# Designing a minibinder for a Xanthomonas phage-related baseplate assembly protein

Target: MLVTVQSRKGDGTAPQELLDEVAAVLTDADVRPLTDEVAVQSAQIVPYAIRGRVYTYAGPDSAVVMREALRSLQAYLDEAHRIGRDVPESAIKAKLFADGVQRVELESPAVDIRISRTQAAYCTAIDIVHAGIDE

Starting binder: SLYEALVRKKALRILGLPENREFTPEVLEEFKKYVKKNKKNPEKRKKLLRLFRVMKFIYEDPEYKEIYDRISEAEKIAKSDD

A model of the two together, with the target as the first chain:
């Protein structure tokens, strides 16, 4: 049985010390074992960066709109940093559509971030520019 | 995750509890009782300390502070001379 571990720290890579400790717990013979054959590995981390532009409707509060868009995006990215969780390009756009956002142009990622059962996606950078006011 | 569920299941087996129990305050008190009863056996003490290190890693998120603190209490008992 292959067990994949994601750390709660950093990009999610599990250090070997943690993997060894998990393996020792799962294979302990003092209690009924879950299985006799356990292999433990770190999640493979798939890095990605977000780049794009946001346009806001005309109004006095565009800085507030941009701040909320970025907050919403960051909350989603934190939640999406888990094993087996795809990061669709459309989900990134959707989270940037805060109240007052008129249009989002996403340069990166250009396609969905597809994640296997042994991988987790990790966002390394967010470069979202307030490109202007549009109608 | 899978490994967290497997570690939790193993911990409950050590206590002789149903493997689907949640880590309620009552369950976490059973850890302390088990530690007090078994910590003088060097092999069991070593294995309990390992289990608690892994569980603390699983529950180190602030969301799980109550569970983490109670595991830390059980670990402290396991480390103490009495």
């Amino acid at each position: 049985m292959l067990v994949t571990v994601q750390s709660r720290k950093g990009d999610g890579t599990a250090p070997q010390e943690l993997l060894d400790e998990v393996a020792a717990v799962l294979t302990d013979a003092d209690v009924r074992p879950l299985t006799d054959e356990v292999a433990v590995q770190s999640a493979q981390i798939v890095p990605y960066a977000i780049r794009g532009r946001v346009y806001t409707y005309a109004g006095p509060d565009s800085a507030v709109v941009m701040r909320e868009a970025l907050r919403s995006l960051q909350a989603y990215l934190d939640e999406a940093h888990r094993i087996g969780r795809d990061v669709p390009e459309s989900a990134i756009k959707a989270k940037l559509f805060a109240d007052g956002v008129q249009r989002v142009e996403l340069e990166s990622p250009a396609v969905d971030i597809r994640i296997s059962r042994t991988q987790a996606a990790y966002c390394t950078a967010i470069d979202i520019v307030h490109a202007g006011i549009d109608e | 995750s899978l490994y967290e569920a497997l570690v939790r299941k193993k911990a409950l087996r050590i206590l002789g509890l149903p493997e689907n129990r949640e880590f309620t305050p009552e369950v976490l008190e059973e850890f302390k009782k088990y530690v007090k009863k078994n910590k003088k056996n060097p092999e069991k003490r070593k294995k309990l300390l390992r289990l608690f290190r892994v569980m603390k890693f699983i529950y180190e998120d602030p969301e799980y502070k109550e569970i983490y603190d109670r595991i830390s209490e059980a670990e402290k008992i396991a480390k103490s001379d009495d």

All structures and binding changes here are computed predictions, not laboratory observations.

## Helices 1 and 3

Problem 1. The binder's L6, in helix 1, packs against target M1, L26 and L34, while its F57, in helix 3, rests on target S7 and L18. Is L6M+F57L predicted to attach better than the starting design?

Solution. No, it is predicted to attach less well. M6 trades target L34 for V3 and V38, and L57 loses target S7. Binder E60 replaces E4 in pairing with target R8, and binder R50 loses its salt bridge to target E21. Either swap could be responsible.

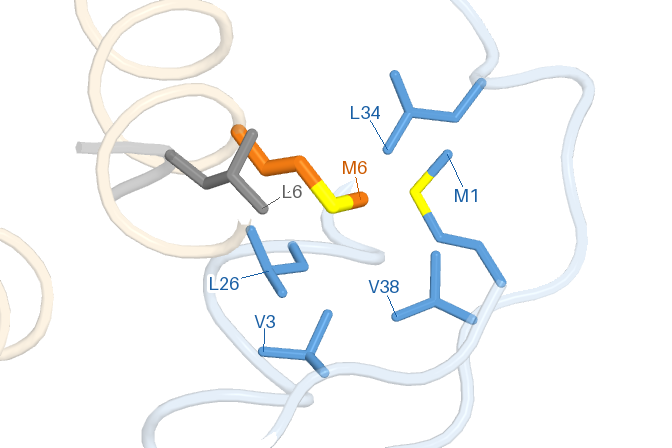
L6M among target M1, V3, L26, L34 and V38, with the old side chain gray, the new one orange and target residues blue. Throughout, dashed lines are the polar contacts of just the one model drawn; the text goes by what most predictions agree on, which may be fewer bonds.

Problem 2. Binder L2, in helix 1, only grazes target L2, and the binder's loop residue Y64 only grazes target R8. Would L2V+Y64V improve on the best design so far?

Solution. No, a large setback is predicted, with no reliable bound arrangement. Such faint contacts do not explain the loss.

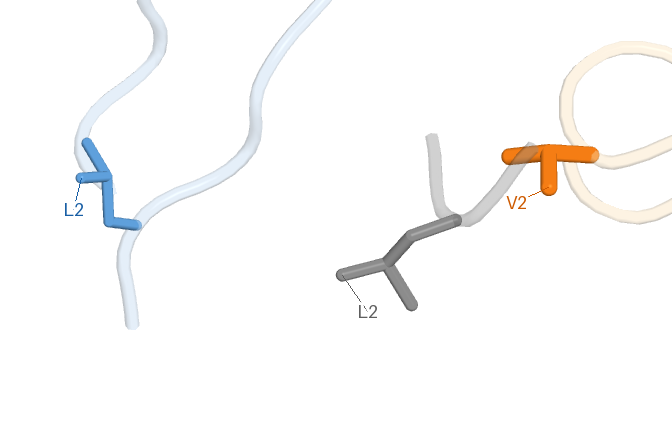
L2V beside target L2, with the variant laid onto the earlier design's pose.

Problem 3. Binder R50, in helix 3, lies along E21, A24 and V25 of a target helix and forms a salt bridge with E21. What would you expect R50Y to do to binding?

Solution. Probably weaken it. Y50 still touches target E21 and A24 but loses V25 and the salt bridge. Arginine likely suits this spot because its stem covers nonpolar surface while its tip meets an acid.

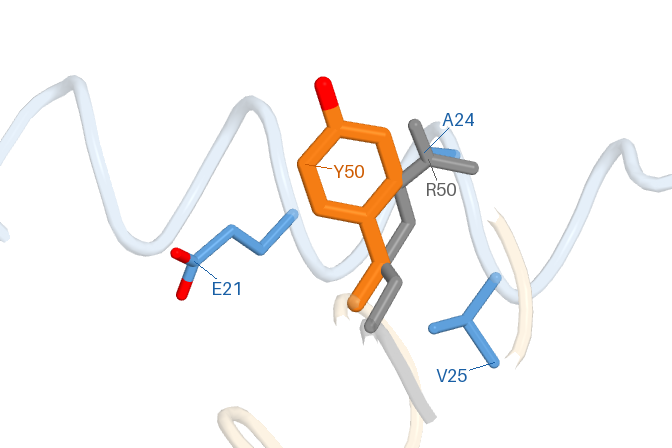
R50Y against target E21, A24 and V25.

Problem 4. Binder L6 sits among the nonpolar target residues M1, L26 and L34. Is L6V expected to increase affinity?

Solution. No, a decrease is expected. V6 keeps the same partners, but binder E4 loses target R8 and binder V7 loses target V25. The shorter side chain may shift how helix 1 sits.

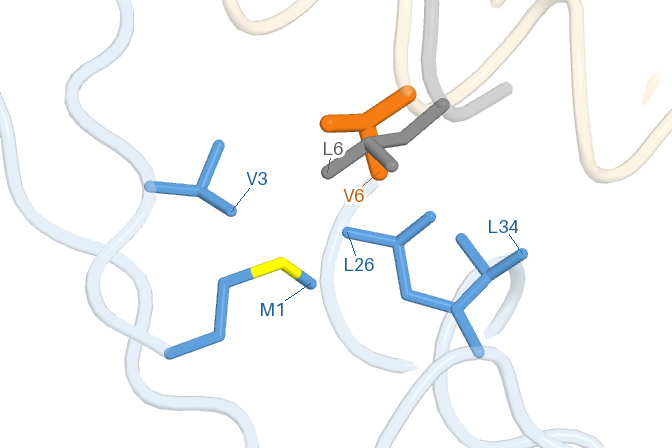
L6V with target M1, V3, L26 and L34.

Problem 5. Binder L6 touches target M1, L26 and L34, and binder K9, a turn along helix 1, also leans on L34. Is L6Y+K9M predicted to attach better?

Solution. No, less well. Y6 reaches only target M1 and V3, M9 finds no lasting partner, and binder R13 also lets go of target L34. Uncovering this nonpolar patch is a plausible cost, though the swaps cannot be separated.

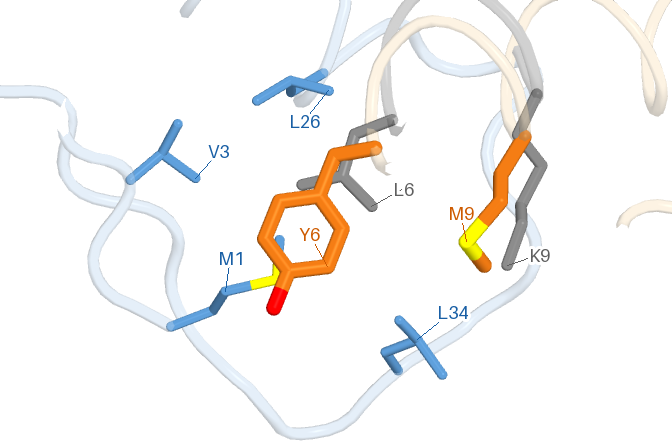
L6Y+K9M near target M1, V3, L26 and L34.

Problem 6. Binder L51, in helix 3, packs against target V25. Would L51F make a better binder?

Solution. No, the prediction is a setback. F51 still meets V25. Binder K10 gains target L34 and binder F57 gains target Q6, but binder Y3 loses target V22. The bulkier ring may nudge the helices out of place.

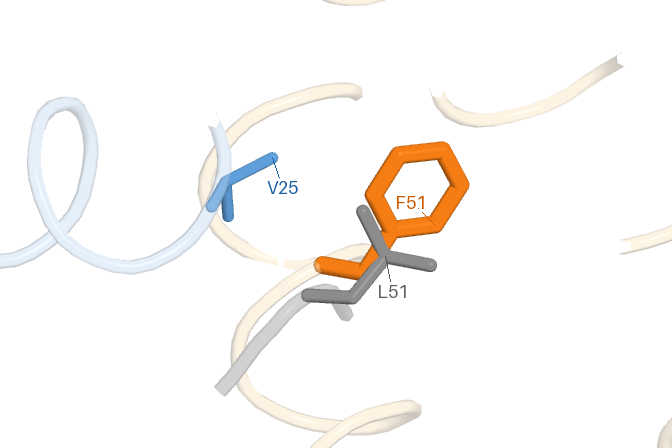
L51F against target V25.

Problem 7. Binder F57 rests on target S7 and L18, while binder S72, in helix 4, has no regular target contact. How should F57Y+S72K affect binding strength?

Solution. Probably not at all. Y57 keeps both partners and adds a hydrogen bond to target S7, while K72 stays clear. The new bond may merely replace one with water.

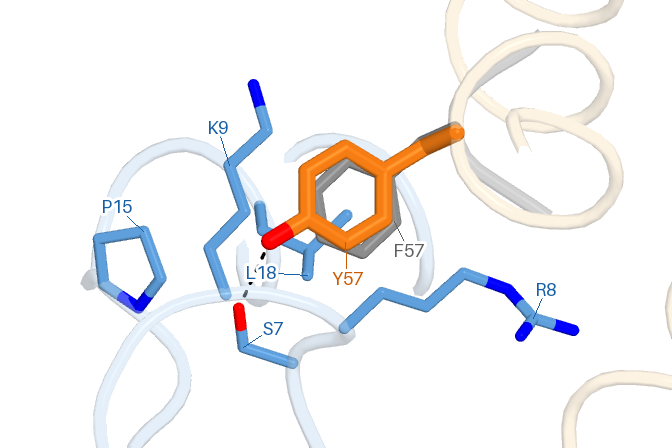
F57Y near target S7, R8, K9, P15 and L18.

Problem 8. Binder L6 still covers target M1, L26 and L34. Is higher affinity expected from L6R?

Solution. No, lower affinity is expected. R6 retains only target M1, and binder E4 and V7 again lose their partners. A charge probably fits this greasy patch poorly. Since nonpolar valine also falls short, leucine's size and shape seem to matter too.

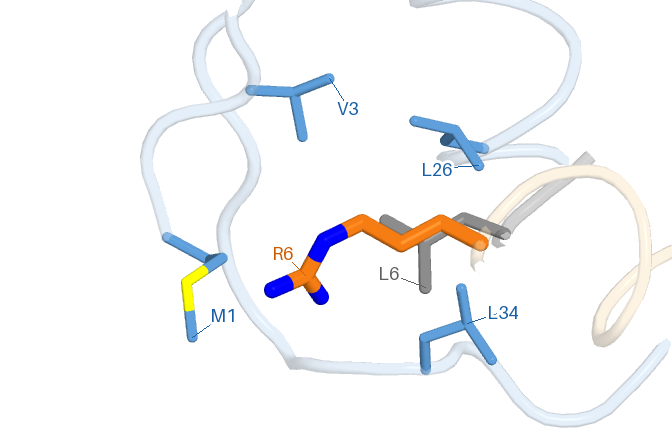
L6R with target M1, V3, L26 and L34.

## The binder's loops and central contacts

Problem 9. In the loop after helix 3, binder E60 brushes target R8 and K9, and binder D61 brushes R8. Is E60R+D61E predicted to attach better?

Solution. No, it is predicted to attach less well, and its placement is uncertain. Arginine near these basic target residues may be repelled, but neither swap is tested alone.

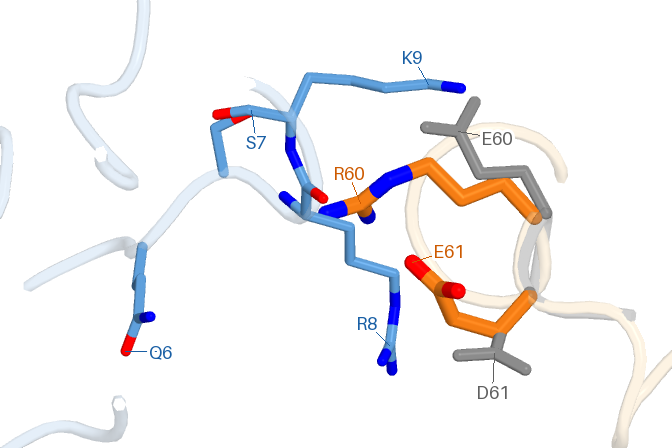
E60R+D61E near target Q6, S7, R8 and K9, with the variant laid onto the earlier design's pose.

Problem 10. Binder V54, in helix 3, nestles against target E21, V22 and V25. Would V54M be a step forward?

Solution. No, a large setback is predicted, and no dependable complex emerges. The longer methionine probably lacks room where the binder and target helices meet.

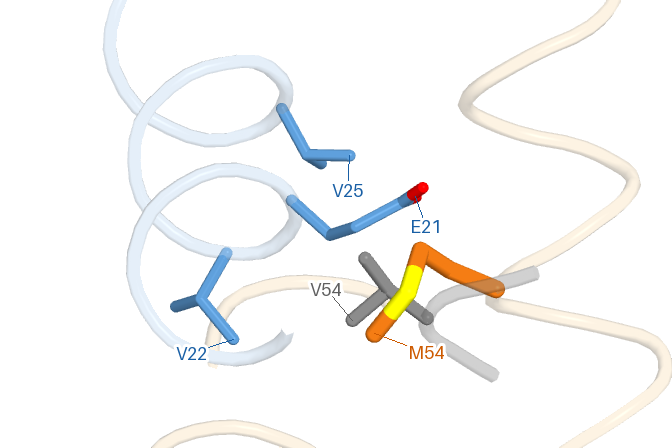
V54M at target E21, V22 and V25.

Problem 11. The binder's loop residue R21 makes no sustained contact with the target. What would you expect from R21Y?

Solution. Probably no change in binding. Y21 also stays off the target. Binder Y3 and V7 lose target V22 and V25, respectively, at no evident cost.

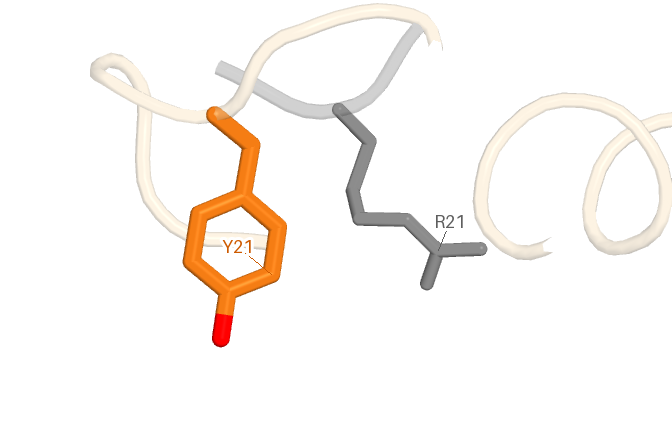
R21Y, with no target residue close enough to draw.

Problem 12. Binder K10, in helix 1, packs on target V25 and V31 and hydrogen-bonds to the backbone of target D28. Binder R53, in helix 3, forms a salt bridge with target E21. Is K10W+R53H expected to raise affinity?

Solution. No, a decrease is expected. W10 adds packing on target R32 but loses the D28 bond. H53 packs on and hydrogen-bonds to E21 without the salt bridge. The added packing may not repay these polar losses.

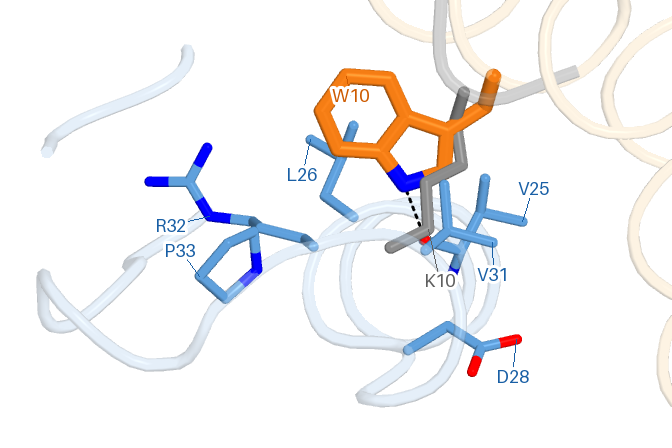
K10W near target V25, L26, D28, V31, R32 and P33.

Problem 13. Binder F57 lies between target S7 and L18. Is F57H predicted to attach better?

Solution. Yes, better attachment is predicted, and this becomes the best design so far. H57 has the same partners, so the contacts do not explain the gain. A smaller, polar ring may suit this boundary between a polar loop and a leucine.

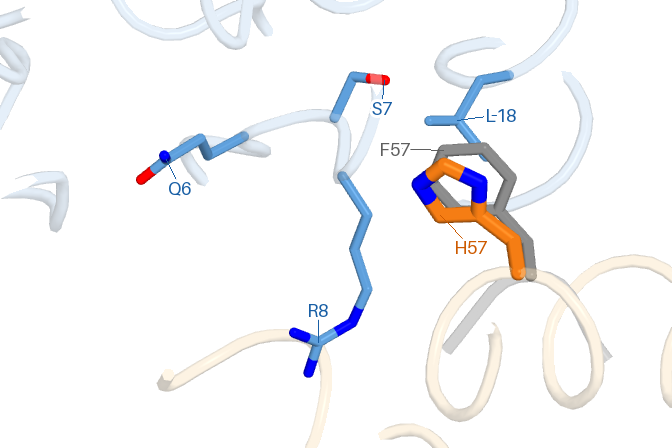
F57H near target Q6, S7, R8 and L18.

## Helix 1 and the loop after helix 3

Problem 14. Binder V7, in helix 1, touches target V25, and binder E60 skims target R8 and K9. Would adding V7I+E60D improve on the best design so far?

Solution. Yes, an improvement is predicted, and both swaps carry forward alongside H57. I7 also reaches target L26, and D60 forms a salt bridge with target K9, although binder E4 loses target R8. Better packing or charge pairing could explain the gain.

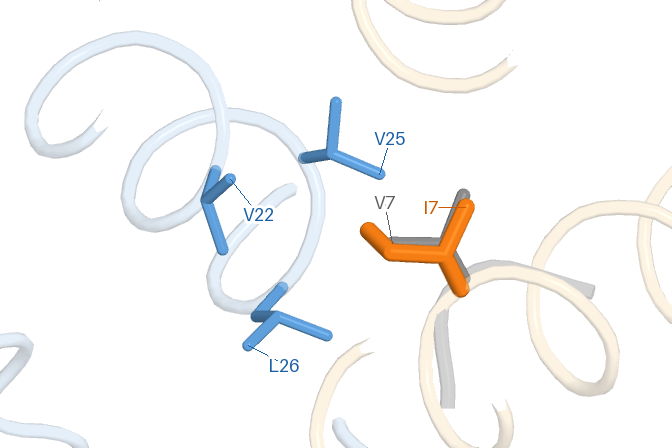
V7I beside target V22, V25 and L26.

Problem 15. Binder Y3, in helix 1, now packs on target V5 and V22, while the binder's loop residue E63 has no stable partner. What should Y3E+E63K do to binding?

Solution. Probably strengthen it, so both swaps join the best design so far. E3 lies on V3 and V5 of a target strand, binder L2 gains target M1 and V3, and binder H57 makes a backbone hydrogen bond with target R8. Helix 1 may settle better against the strand. K63 sits near the like-charged target R82, and neither swap can be credited alone.

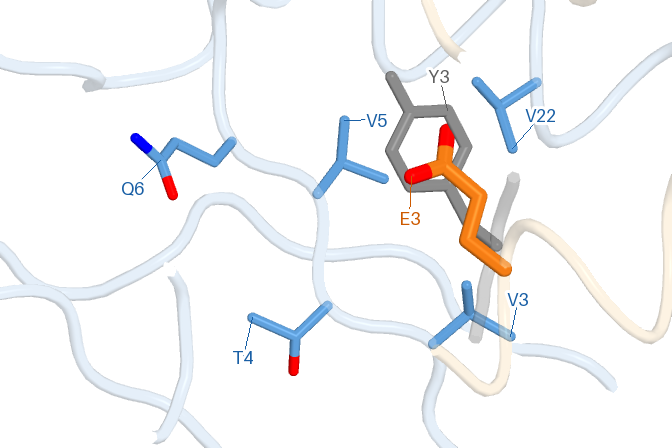
Y3E near target V3, T4, V5, Q6 and V22.

Problem 16. Binder E3 covers target V3 and V5. Binder K10 now packs on target V25, V31 and R32, still bonding to the D28 backbone. Is E3T+K10E expected to increase affinity?

Solution. No, a large decrease is expected. T3 loses target V5 but bonds to the backbone of target T4. E10 packs only on V25, loses the backbone bond and brings a negative charge near target D28. Repulsion probably contributes.

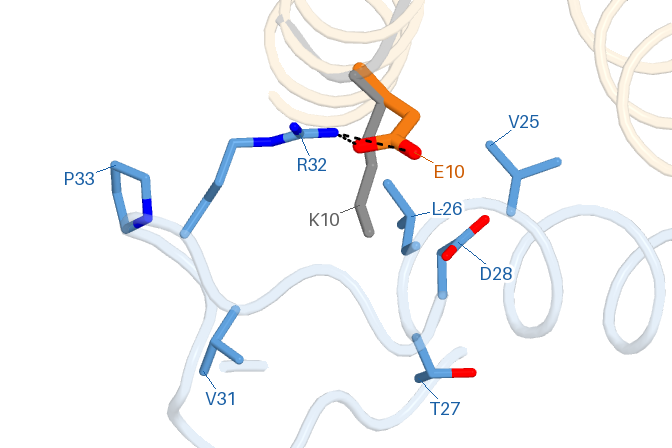
K10E near target V25 through D28 and V31 through P33.

Problem 17. Binder L2 packs on target M1 and V3, and binder K10 links target V25 to the D28–R32 loop. Is L2P+K10L predicted to attach better?

Solution. No, far less well. P2 loses its hold on the strand. L10 touches target L26 and V31 but cannot make lysine's hydrogen bond. Every replacement of K10 loses that bond, which suggests it matters, though each comes with a second swap.

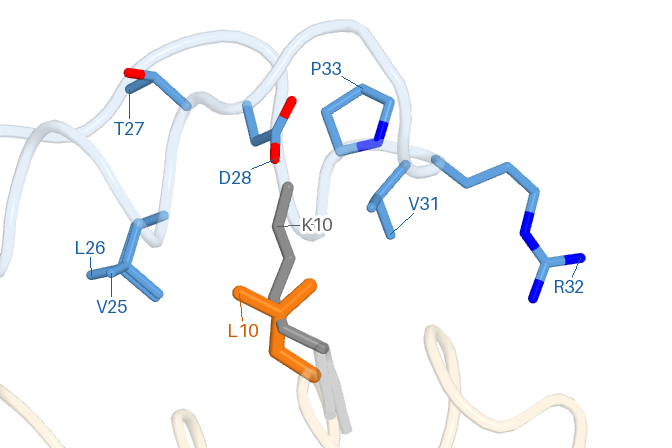
K10L near target V25 through D28 and V31 through P33.

Problem 18. Binder E3 rests on target V3 and V5, and binder R13, farther along helix 1, now touches target V31. Would E3I+R13I be an improvement?

Solution. No, a setback is predicted. I3 adds target V22 and I13 adds target R32, but binder L2 loses target V3 and binder E43 approaches the like-charged target D30. Extra nonpolar contact may come at the expense of the overall fit.

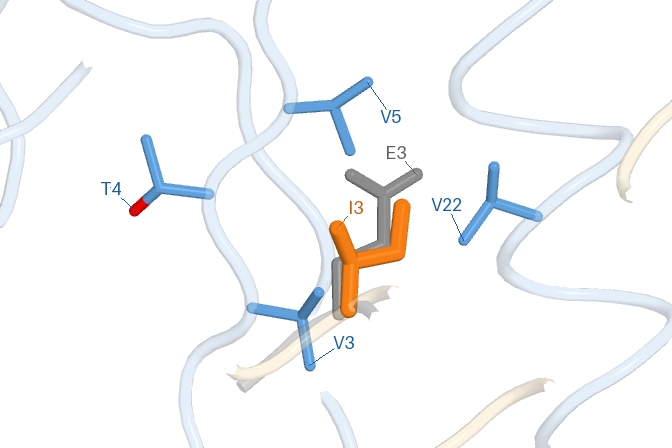
E3I beside target V3, T4, V5 and V22.

Problem 19. Binder I7 packs on target V25 and L26. How would you expect I7V to affect binding?

Solution. Probably hardly at all, and I7 stays. V7 only skims L26, while binder K10 gains target L34. This hints that E60D matters more in design 14, although other residues have since changed.

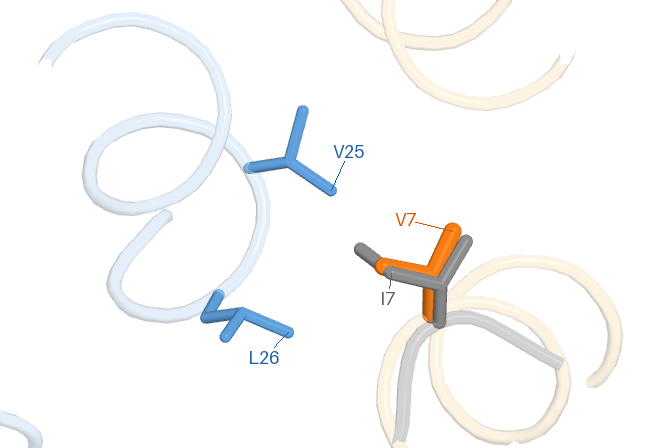
I7V beside target V25 and L26.

## What the target wants

The best design overall is design 15, carrying Y3E+V7I+F57H+E60D+E63K. It is predicted to bind far better than the start, with a confidently modelled interface.

Final binder: SLEEALIRKKALRILGLPENREFTPEVLEEFKKYVKKNKKNPEKRKKLLRLFRVMKHIYDDPKYKEIYDRISEAEKIAKSDD

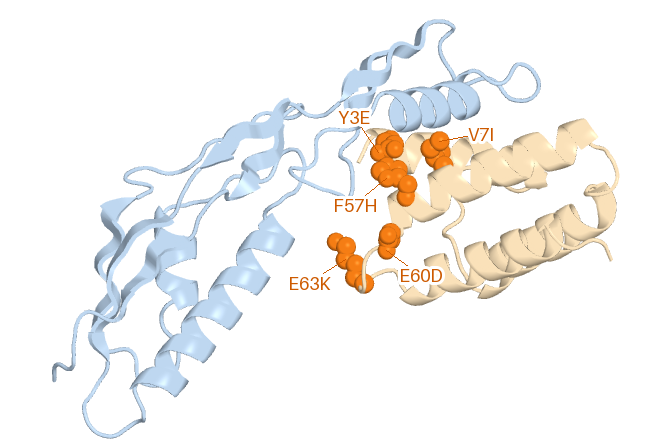
The final complex, with the target pale blue, the binder pale orange and side chains that differ from the start as orange spheres.

The predictions favor closely fitted nonpolar side chains on the binder: leucine at 6 by target M1, and leucine at 51 and compact valine at 54 facing the target helix. Position 7 accepts isoleucine or valine. Along the target strand they favor L2 and E3, though the evidence comes from paired swaps.

Around this core, they favor long, basic binder residues near target acids: K10 and K47 by D28, and R50 and R53 by E21. Binder R13 and I14 cover target V31. At the target's basic loop, they favor histidine at binder position 57 and aspartates at 60 and 61. In the final model, binder H57, I58 and D60 make backbone hydrogen bonds with target R8, and binder D61 pairs with target R8 and R82.

The predictions argue against extra bulk at binder positions 51 and 54, replacing L6 or R50 and, less certainly, removing K10 or placing a positive charge at 60. More contact alone does not ensure better predicted binding.